The binder covered a mixed surface on endoribonuclease YbeY from Candidatus Amesbacteria: a stretch of β-sheet, a neighbouring helical face, and loops bearing charged and aromatic side chains. It was an antibody Fv, with its VH and VL chains each numbered sequentially rather than by an antibody scheme.

Target sequence: MINTVIINELGYKVDRDGLLAAVEETIRSKGVKERTEIVISLVDEAEMKKLHKQYMETDETTDVLSFPLEFDRVYPDGITRLGDIAVCVPVAERQARENGRSIQEEINFLVRHGAMHLLGVHHE

Starting design: VH: EVQLVQSGAEVKKPGESLKISCKGSGYDFTDDWIGWVRQMPGKGLEWMGIINLSKLKIRYSPSFQGQVTISADKSITTAYLQWSSLKASDTAMYYCARYTREESSPPFDLWGQGTLVTVSS VL: DIVMTQTPLSSPVTLGQPASISCRSSQSLLLLIFKRFLSWLQQRPGQPPRLLIYEIYVRYSGVPDRFSGSGAGTDFTLKISRVEAEDVGVYYCMQYPFFLVTFGGGTKVEIK

A model of the two together, with the target as the first chain:
């Protein structure tokens, strides 16, 4: 069972079912089958800049950040925790316009990308 | 053996300067952060600040910004805590602790033995 | 700033009986990466602090299984299933995300 938690404190309009499908498809493609948790946070530019500065030690804004935990670790409560994906919705909105696709399509693309980063060592 | 070894106890008068040390040994501490913690007699733990030993990047607790100087000498894997003018209220035990930002690493899993600083007229 | 509030301030316990220590954060820890930054320390009399539990749930190497951590959101608990004489000391919760470290006020465990 994959438990995807969406944090949307600012109330951005999002197709929740589409987002969950994008995440679960990506996670299942890497063979994750057991009790798994992932968190997606929809943030504004101010929050993204704060996260970027604190975690990456720069104050630049970006479209997506991933905070990986260990994908092969089972915590004492029996849950594997993949990590967090933070998506900056204002940046995604601008990118959607530039790329000629809907805001939801852009957010789904960023979340798939973030999920791939959480799952692995596709970087050497 | 992996350890943090702090300099010995100090007895000082108000107005004197002091520099205490925390040296990492038995492991390559170059990319680690060393944090400083104050414990006043009979009180809890207070965060003072932290330094990366290789980059020499420093983060102070707001309560201690401008009150102390944190520094390091990366060539000997040593962090320092320094006062330009001690006050009686600086009487406390001072600990250093390792913070490793590596994935899955336990945080603050290694503590120095403490340095007792006594400041009295 | 995040404030960590511990209760009780003192926990006198009969040998062999359980103890439970609570820690409340002023800010919710909803992101999983922030869960990595919630730990419990033990300070025995006359000793430096030592790590007991990190990432809310995970016992550090060498910590007896009578110690367990739990919690979610703003509320976290350290439990000792059967208190032994060596468990006397002060226990601190600690949150340390992104170089900002905050300690709880401490809970003294003692044998009555």
């Amino acid at each position: 069972m994959i438990n995807t938690v969406i944090i949307n404190e600012l109330g951005y309009k999002v197709d929740r079912d589409g987002l969950l499908a994008a995440v679960e498809e990506t996670i299942r493609s890497k063979g994750v089958k057991e009790r798994t948790e992932i968190v997606i946070s929809l943030v504004d530019e101010a929050e993204m800049k704060k996260l970027h500065k604190q975690y990456m030690e720069t104050d630049e804004t970006t479209d997506v950040l991933s905070f990986p935990l260990e994908f092969d670790r089972v915590y004492p409560d029996g849950i594997t925790r993949l990590g967090d994906i933070a998506v900056c919705v204002p940046v995604a909105e601008r990118q959607a316009r530039e790329n000629g696709r809907s805001i939801q399509e852009e957010i789904n693309f960023l979340v798939r990308h973030g999920a791939m980063h959480l799952l692995g060592v596709h970087h050497e | 053996e992996v350890q943090l070894v702090q300099s010995g106890a100090e007895v000082k008068k108000p107005g004197e300067s002091l520099k205490i040390s925390c040296k990492g040994s038995g492991y390559d501490f170059t990319d680690d952060w060393i944090g400083w913690v104050r414990q006043m007699p009979g009180k809890g733990l207070e965060w003072m600040g932290i330094i990366n030993l290789s980059k020499l990047k420093i983060r102070y607790s707001p309560s201690f910004q401008g009150q102390v100087t944190i520094s390091a000498d990366k060539s000997i894997t040593t962090a320092y805590l320094q006062w330009s003018s001690l006050k009686a209220s600086d009487t406390a035990m001072y600990y250093c602790a390792r913070y490793t930002r590596e994935e899955s690493s336990p945080p603050f899993d290694l503590w120095g033995q403490g340095t007792l600083v006594t400041v009295s007229s | 700033d995040i404030v960590m509030t511990q209760t009780p301030l003192s926990s006198p316990v009969t040998l062999g009986q359980p103890a439970s220590i609570s820690c409340r954060s002023s800010q919710s820890l909803l992101l999983l990466i922030f869960k990595r930054f919630l730990s419990w320390l033990q300070q025995r009399p006359g000793q430096p602090p030592r790590l007991l539990i990190y990432e809310i749930y995970v016992r550090y190497s060498g910590v007896p299984d009578r110690f367990s951590g739990s919690g979610a959101g703003t509320d976290f608990t350290l439990k000792i299933s059967r208190v032994e004489a060596e468990d006397v000391g002060v226990y601190y919760c600690m949150q340390y995300p992104f170089f900002l470290v905050t300690f709880g006020g401490g809970t003294k465990v003692e044998i009555k």

All structures and binding changes described here were computed, and none was measured. Each candidate was made from the working design, the best so far, and compared with it.

The first candidate, VL Q27M, was predicted to bind more weakly. VL Gln27, in CDR-L1, had no lasting contact with the target, and the variant could not be placed reliably, so the contacts offered no explanation.

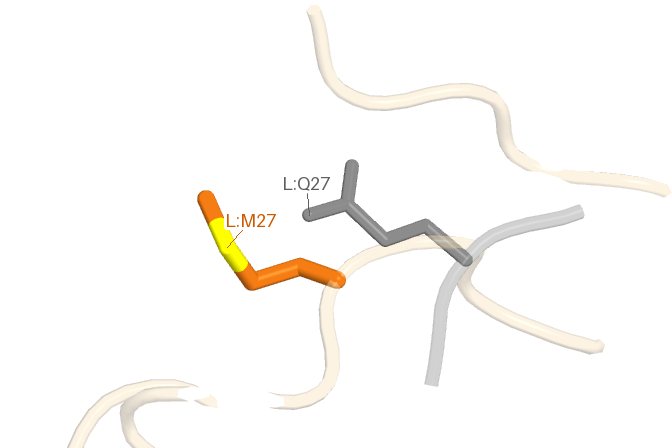
VL Q27M is shown with the old side chain gray and the new one orange; target residues, blue in close-ups, are too distant to appear. In every panel, a dashed line is a polar contact in that particular model; the text goes by what most predictions agree on, which may be fewer bonds.

VH R101L with VL L32F/F99S was expected to hurt. VH Arg101 in CDR-H3 had formed a salt bridge with target Glu57, while VL Phe99 only grazed the surface. VL Leu32 had nestled against target Glu37, Ile38, Val39, Arg81 and Gly83. No dependable pose emerged, but losing the charge pair or crowding the leucine's site could have been responsible.

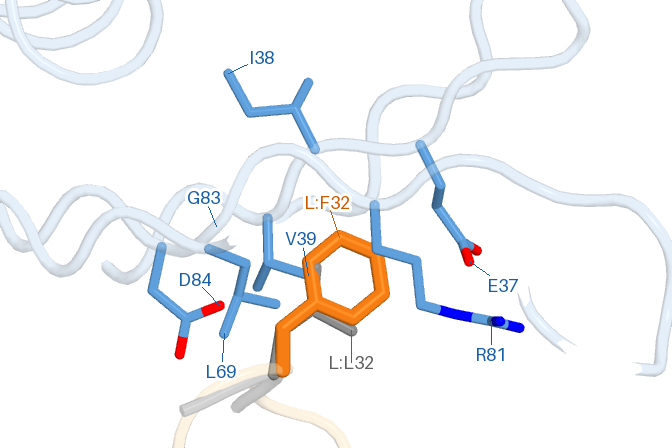
VL L32F is shown among target Glu37, Ile38, Val39, Arg81, Gly83 and Asp84.

VH K57D/R101G/E103G was inferior by the score. VH Lys57 and Arg101 had both paired with target Glu57, whereas VH Glu103 scarcely reached target Glu70. The new pose was uncertain, but removing both positive charges and making one negative plausibly turned attraction into repulsion.

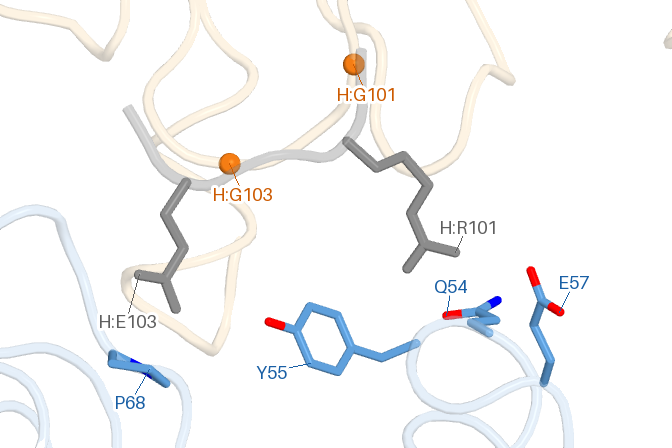
VH R101G/E103G appears with target Gln54, Tyr55, Glu57 and Pro68.

VL E55W was predicted to diminish binding. This CDR-L2 glutamate had made a salt bridge with target Arg73 and a hydrogen bond to target Tyr75. Tryptophan is bulky and uncharged, so it probably could not stand in for the carboxylate, although its placement was unresolved.

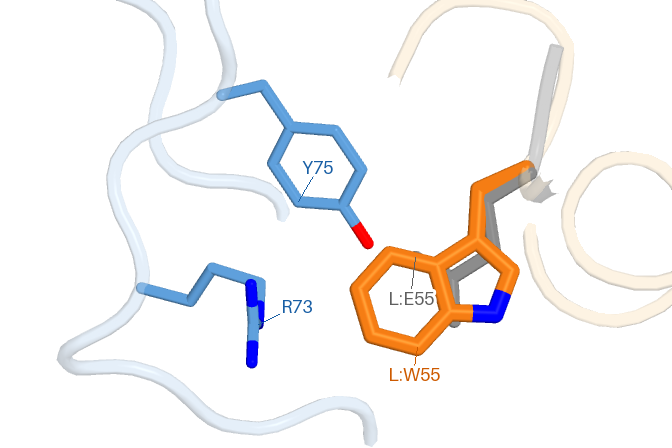
VL E55W is shown beside target Arg73 and Tyr75.

For VH R101W with VL R36H/F98M, predicted binding was weaker. The candidate gave up the VH Arg101 salt bridge and replaced VL Arg36 and Phe98, which had rested on target Leu69 and Gln54, respectively. Without a trustworthy pose or separate variants, no single substitution could be blamed.

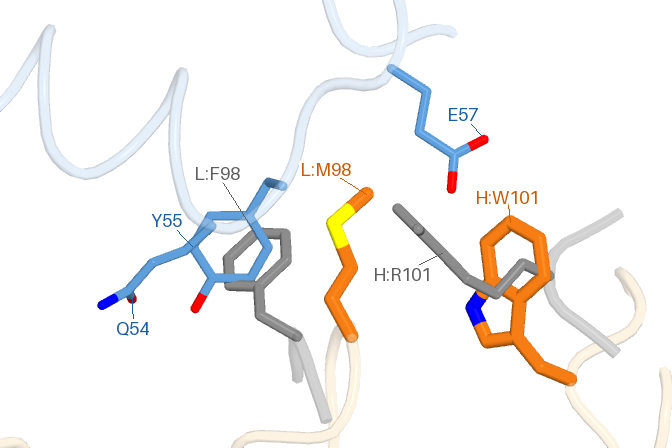
VL F98M and VH R101W appear with target Gln54, Tyr55 and Glu57.

VH D28S/E103G/S104V was predicted to be deleterious, leaving the start as the working design. Of the replaced residues, only VH Ser104 had a firm contact, a hydrogen bond to target Glu70. Valine lacks the hydroxyl, and an adjacent glycine might have loosened CDR-H3, but the model was too uncertain to confirm either effect.

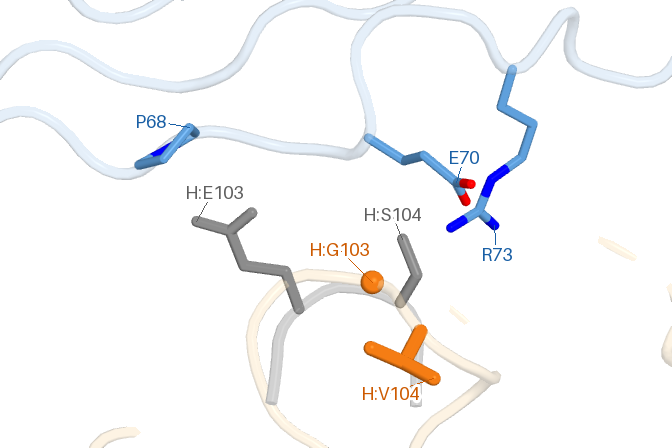
VH E103G/S104V is shown with target Pro68, Glu70 and Arg73.

VL L29S/L31V/I56L was predicted to boost binding and became the working design. VL Ser29 donated or accepted a hydrogen bond with target Glu47, where leucine had had no steady partner. VL Leu31 had lain against target Ile7 and Asp84; the shorter valine met Ile7 and Val39 and formed a backbone hydrogen bond to Asp84. VL residue 56 had no stable contact before or after.

The pose also shifted. VL Leu30 left target Ile7 for Leu51, Tyr55 and Phe67, while VL Lys35 lost its salt bridge to target Glu37 and VL Glu55 its hydrogen bond to target Tyr75. Better seating of CDR-L1 may have outweighed those losses, though the credit belonged to the substitutions as a group.

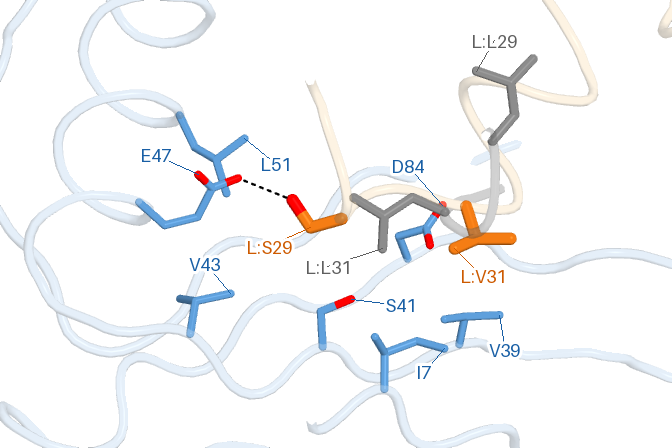
VL L29S/L31V appears with target Ile7, Val39, Ser41, Glu47, Leu51 and Asp84.

With VL L30V, predicted binding was far weaker. The leucine had fitted among target Leu51, Tyr55, Phe67 and Asp84. The variant yielded no reliable pose, but valine, shorter and branched nearer the backbone, probably could not fill this largely hydrophobic site.

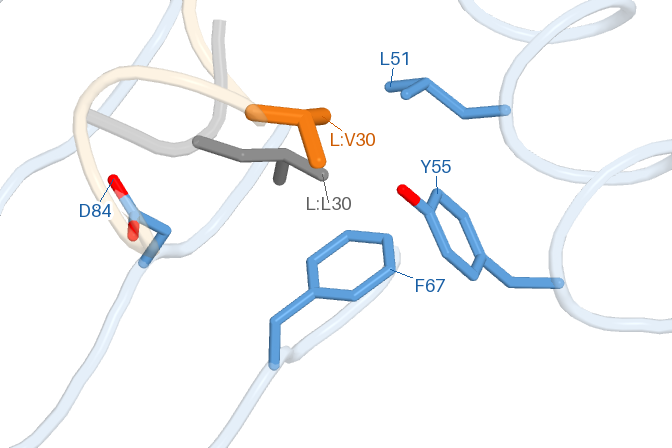
VL L30V is laid onto the earlier pose beside target Leu51, Tyr55, Phe67 and Asp84.

VL L30K was expected to hurt greatly. Lysine has the reach that valine lacks, but it would bring a charge among the same nonpolar side chains, a cost that nearby target Asp84 apparently could not offset. Its position remained uncertain, yet the two results together suggested that both shape and hydrophobicity mattered.

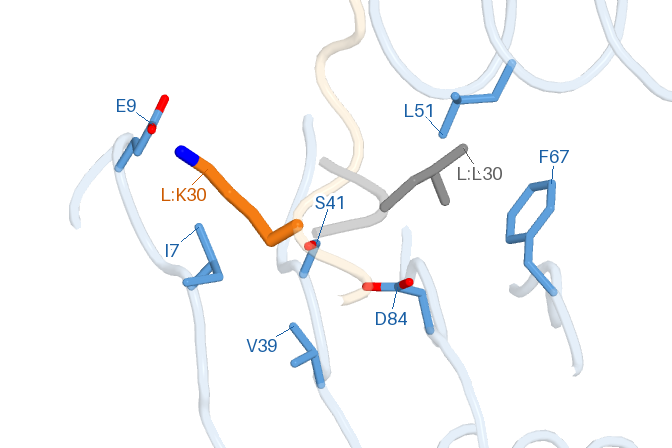
VL L30K is laid onto the earlier pose near target Ile7, Glu9, Leu51, Phe67 and Asp84.

VH E103D with VL P97Q was inferior by the score. VH Glu103 had leaned on target Glu70, close to the like charge of target Asp72, and the shorter aspartate hardly reached Glu70. VL Gln97 gained a hydrogen bond to target Tyr55, which proline had only brushed, but VL Leu100 lost its contact with that ring. The new bond may not have repaid the lost packing.

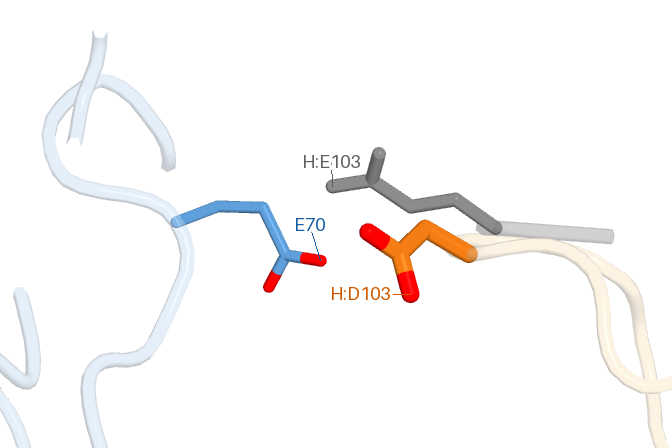
VH E103D is shown near target Glu70, with the old binder laid onto the new pose.

VH E103G with VL V31L/L38H was predicted to be strongly deleterious. It removed the VH side chain lying against target Glu70, enlarged the VL valine beside target Ile7 and Val39, and put a polar ring at VL Leu38, which had no steady target contact. Disturbance of CDR-L1 was one possible cause, but no convincing pose was obtained.

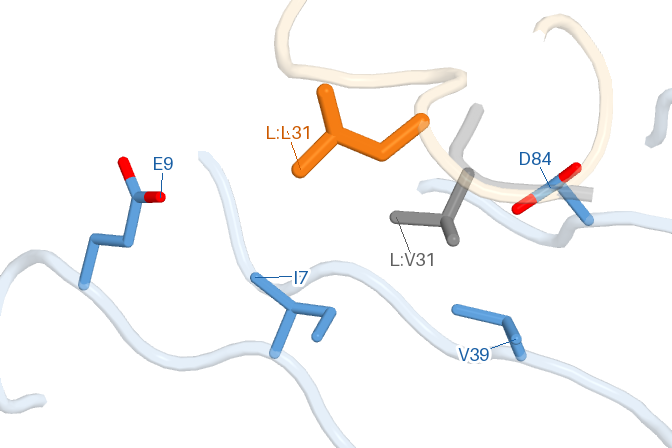
VL V31L is laid onto the earlier pose with target Ile7, Glu9, Val39 and Asp84.

VH R101G with VL K35L gave stronger predicted binding, and both substitutions were carried forward. Although the arginine and lysine had formed salt bridges at the start, neither had a steady partner by this stage, which may explain why the arginine was now dispensable. VH Gly101 had none either, but VL Leu35 laid its nonpolar side chain against target Tyr75. Elsewhere, VH Arg59 gained a hydrogen bond to the backbone of target Gln54, and VL Leu32 and Phe34 settled against target Asp84 and Tyr55, respectively.

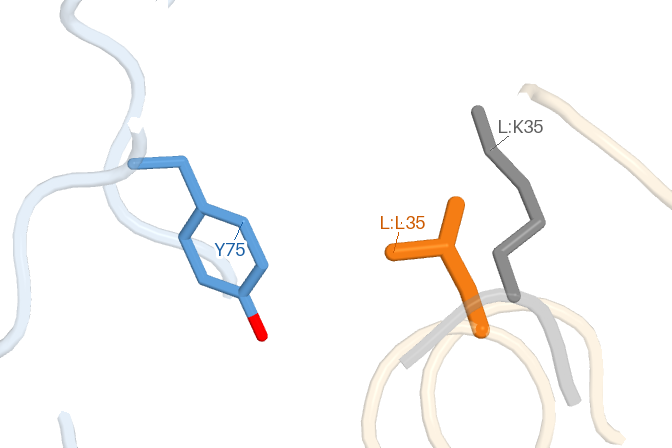
VL K35L is shown beside target Tyr75.

VH R59Y with VL L35I was far inferior by the score. VH Tyr59 lost the arginine's bond to target Gln54, while VL Ile35 kept the contact with target Tyr75. VL Arg36 traded its salt bridge with target Glu70 for a hydrogen bond to the backbone of target Pro68, and VL Ile33 parted from target Leu69. Losing VH Arg59 was a plausible cause, although it was not tested alone.

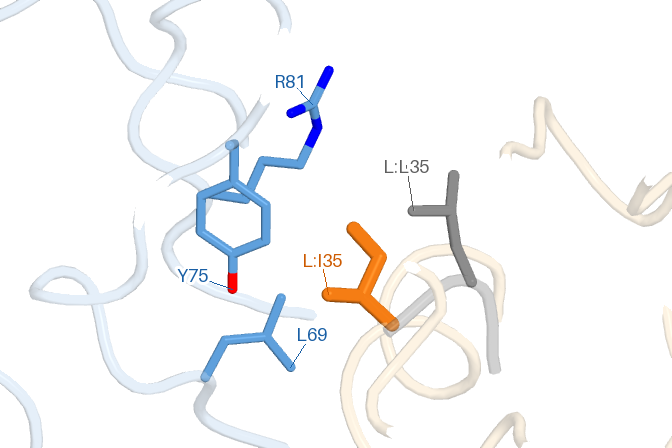
VL L35I appears with target Leu69, Tyr75 and Arg81.

VL L30F/V58D was predicted to diminish binding sharply. VL Asp58 formed a salt bridge with target Arg73, which valine had only skimmed. VL Phe30 kept target Leu51, Phe67 and Asp84 as neighbours but exchanged Tyr55 for Ser41 and Ala86, and VL Ser29 lost its hydrogen bonds to target Ser41 and Glu47. The larger ring may have displaced the loop at a cost the new charge pair could not cover.

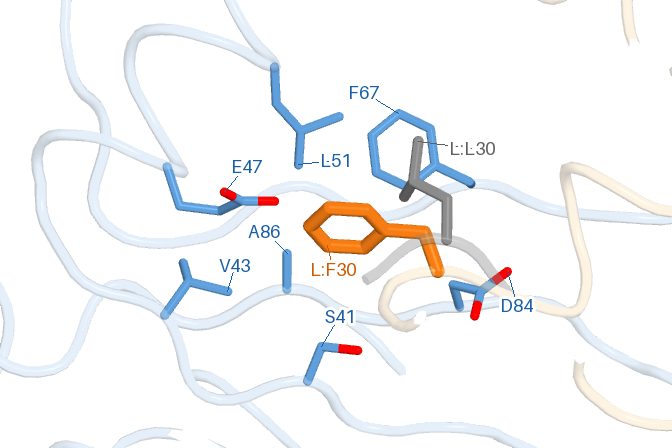
VL L30F is shown among target Ser41, Glu47, Leu51, Phe67, Asp84 and Ala86.

VL Q27M, made this time on the current working design, gave far stronger predicted binding and was kept. Glutamine had lightly touched target Glu47, Leu51 and Tyr55, and methionine merely grazed Tyr55, so its own contacts did not explain the gain. The effect may have run through its neighbours: VL Ser28 gained a backbone hydrogen bond to target Ser41, and VL Ser29 came to rest on target Leu51. The same substitution had been predicted to hurt the starting design, so its value depended on the surrounding sequence.

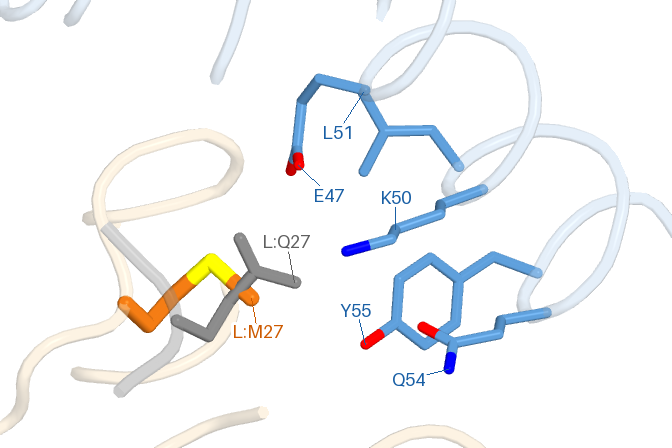
VL Q27M appears with target Glu47, Lys50, Leu51, Gln54 and Tyr55.

VL L30N/L35W/F98L was expected to hurt severely. It put a polar amide into the hydrophobic site of VL Leu30 and removed the VL Phe98 ring from target Tyr55 and Phe67. It also added bulk at VL Leu35, by then only in glancing contact with target Tyr75 and Arg81. Lost hydrophobic packing was a reasonable inference, though the complex could not be modelled with confidence.

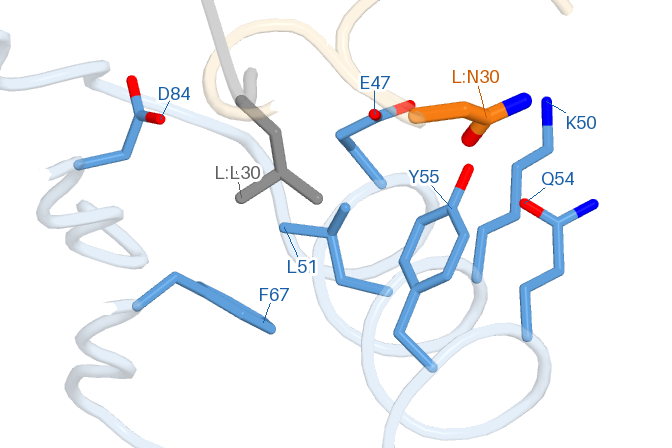
VL L30N is laid onto the earlier pose near target Leu51, Tyr55, Phe67 and Asp84.

The best design overall carried VH R101G and VL Q27M/L29S/L31V/K35L/I56L. Its predicted binding was far stronger than that of the start, and its interface was modelled with confidence.

Final design: VH: EVQLVQSGAEVKKPGESLKISCKGSGYDFTDDWIGWVRQMPGKGLEWMGIINLSKLKIRYSPSFQGQVTISADKSITTAYLQWSSLKASDTAMYYCARYTGEESSPPFDLWGQGTLVTVSS VL: DIVMTQTPLSSPVTLGQPASISCRSSMSSLVLIFLRFLSWLQQRPGQPPRLLIYELYVRYSGVPDRFSGSGAGTDFTLKISRVEAEDVGVYYCMQYPFFLVTFGGGTKVEIK

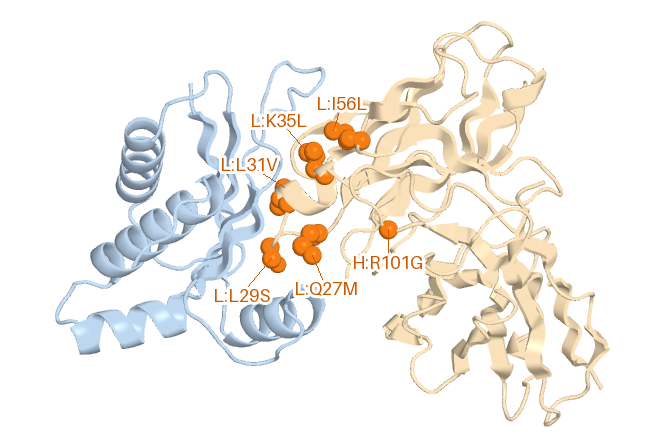
The whole final complex is shown with the target pale blue, the binder pale orange and the side chains that differ from the start as orange spheres.

The predictions favored a binder anchored by CDR-L1. Backbone hydrogen bonds tied VL Ser28 and Ser29 to target Ser41, and VL Val31, Leu32 and Ile33 to target Asp84. The preferred loop had a small polar residue at VL position 29 facing target Glu47, a compact hydrophobe at 31, leucine at 35 and, in that setting, methionine at 27. Leucine at VL position 30 suited the patch formed by target Leu51, Tyr55 and Phe67, with VL Phe34, Phe98 and Leu100 adding nonpolar cover.

Around this core, the predictions favored complementary charges: VH Lys57 and Arg59 for target Glu57, VL Arg36 for target Glu70, and VL Glu55 for target Arg73, with VL Leu56 and Tyr57 against target Tyr75. They argued against a shorter or charged side chain at VL position 30, and probably a polar or aromatic one too. They also disfavored removing charges engaged with the target, or gaining a single polar bond at the expense of the packing and hydrogen bonds around it.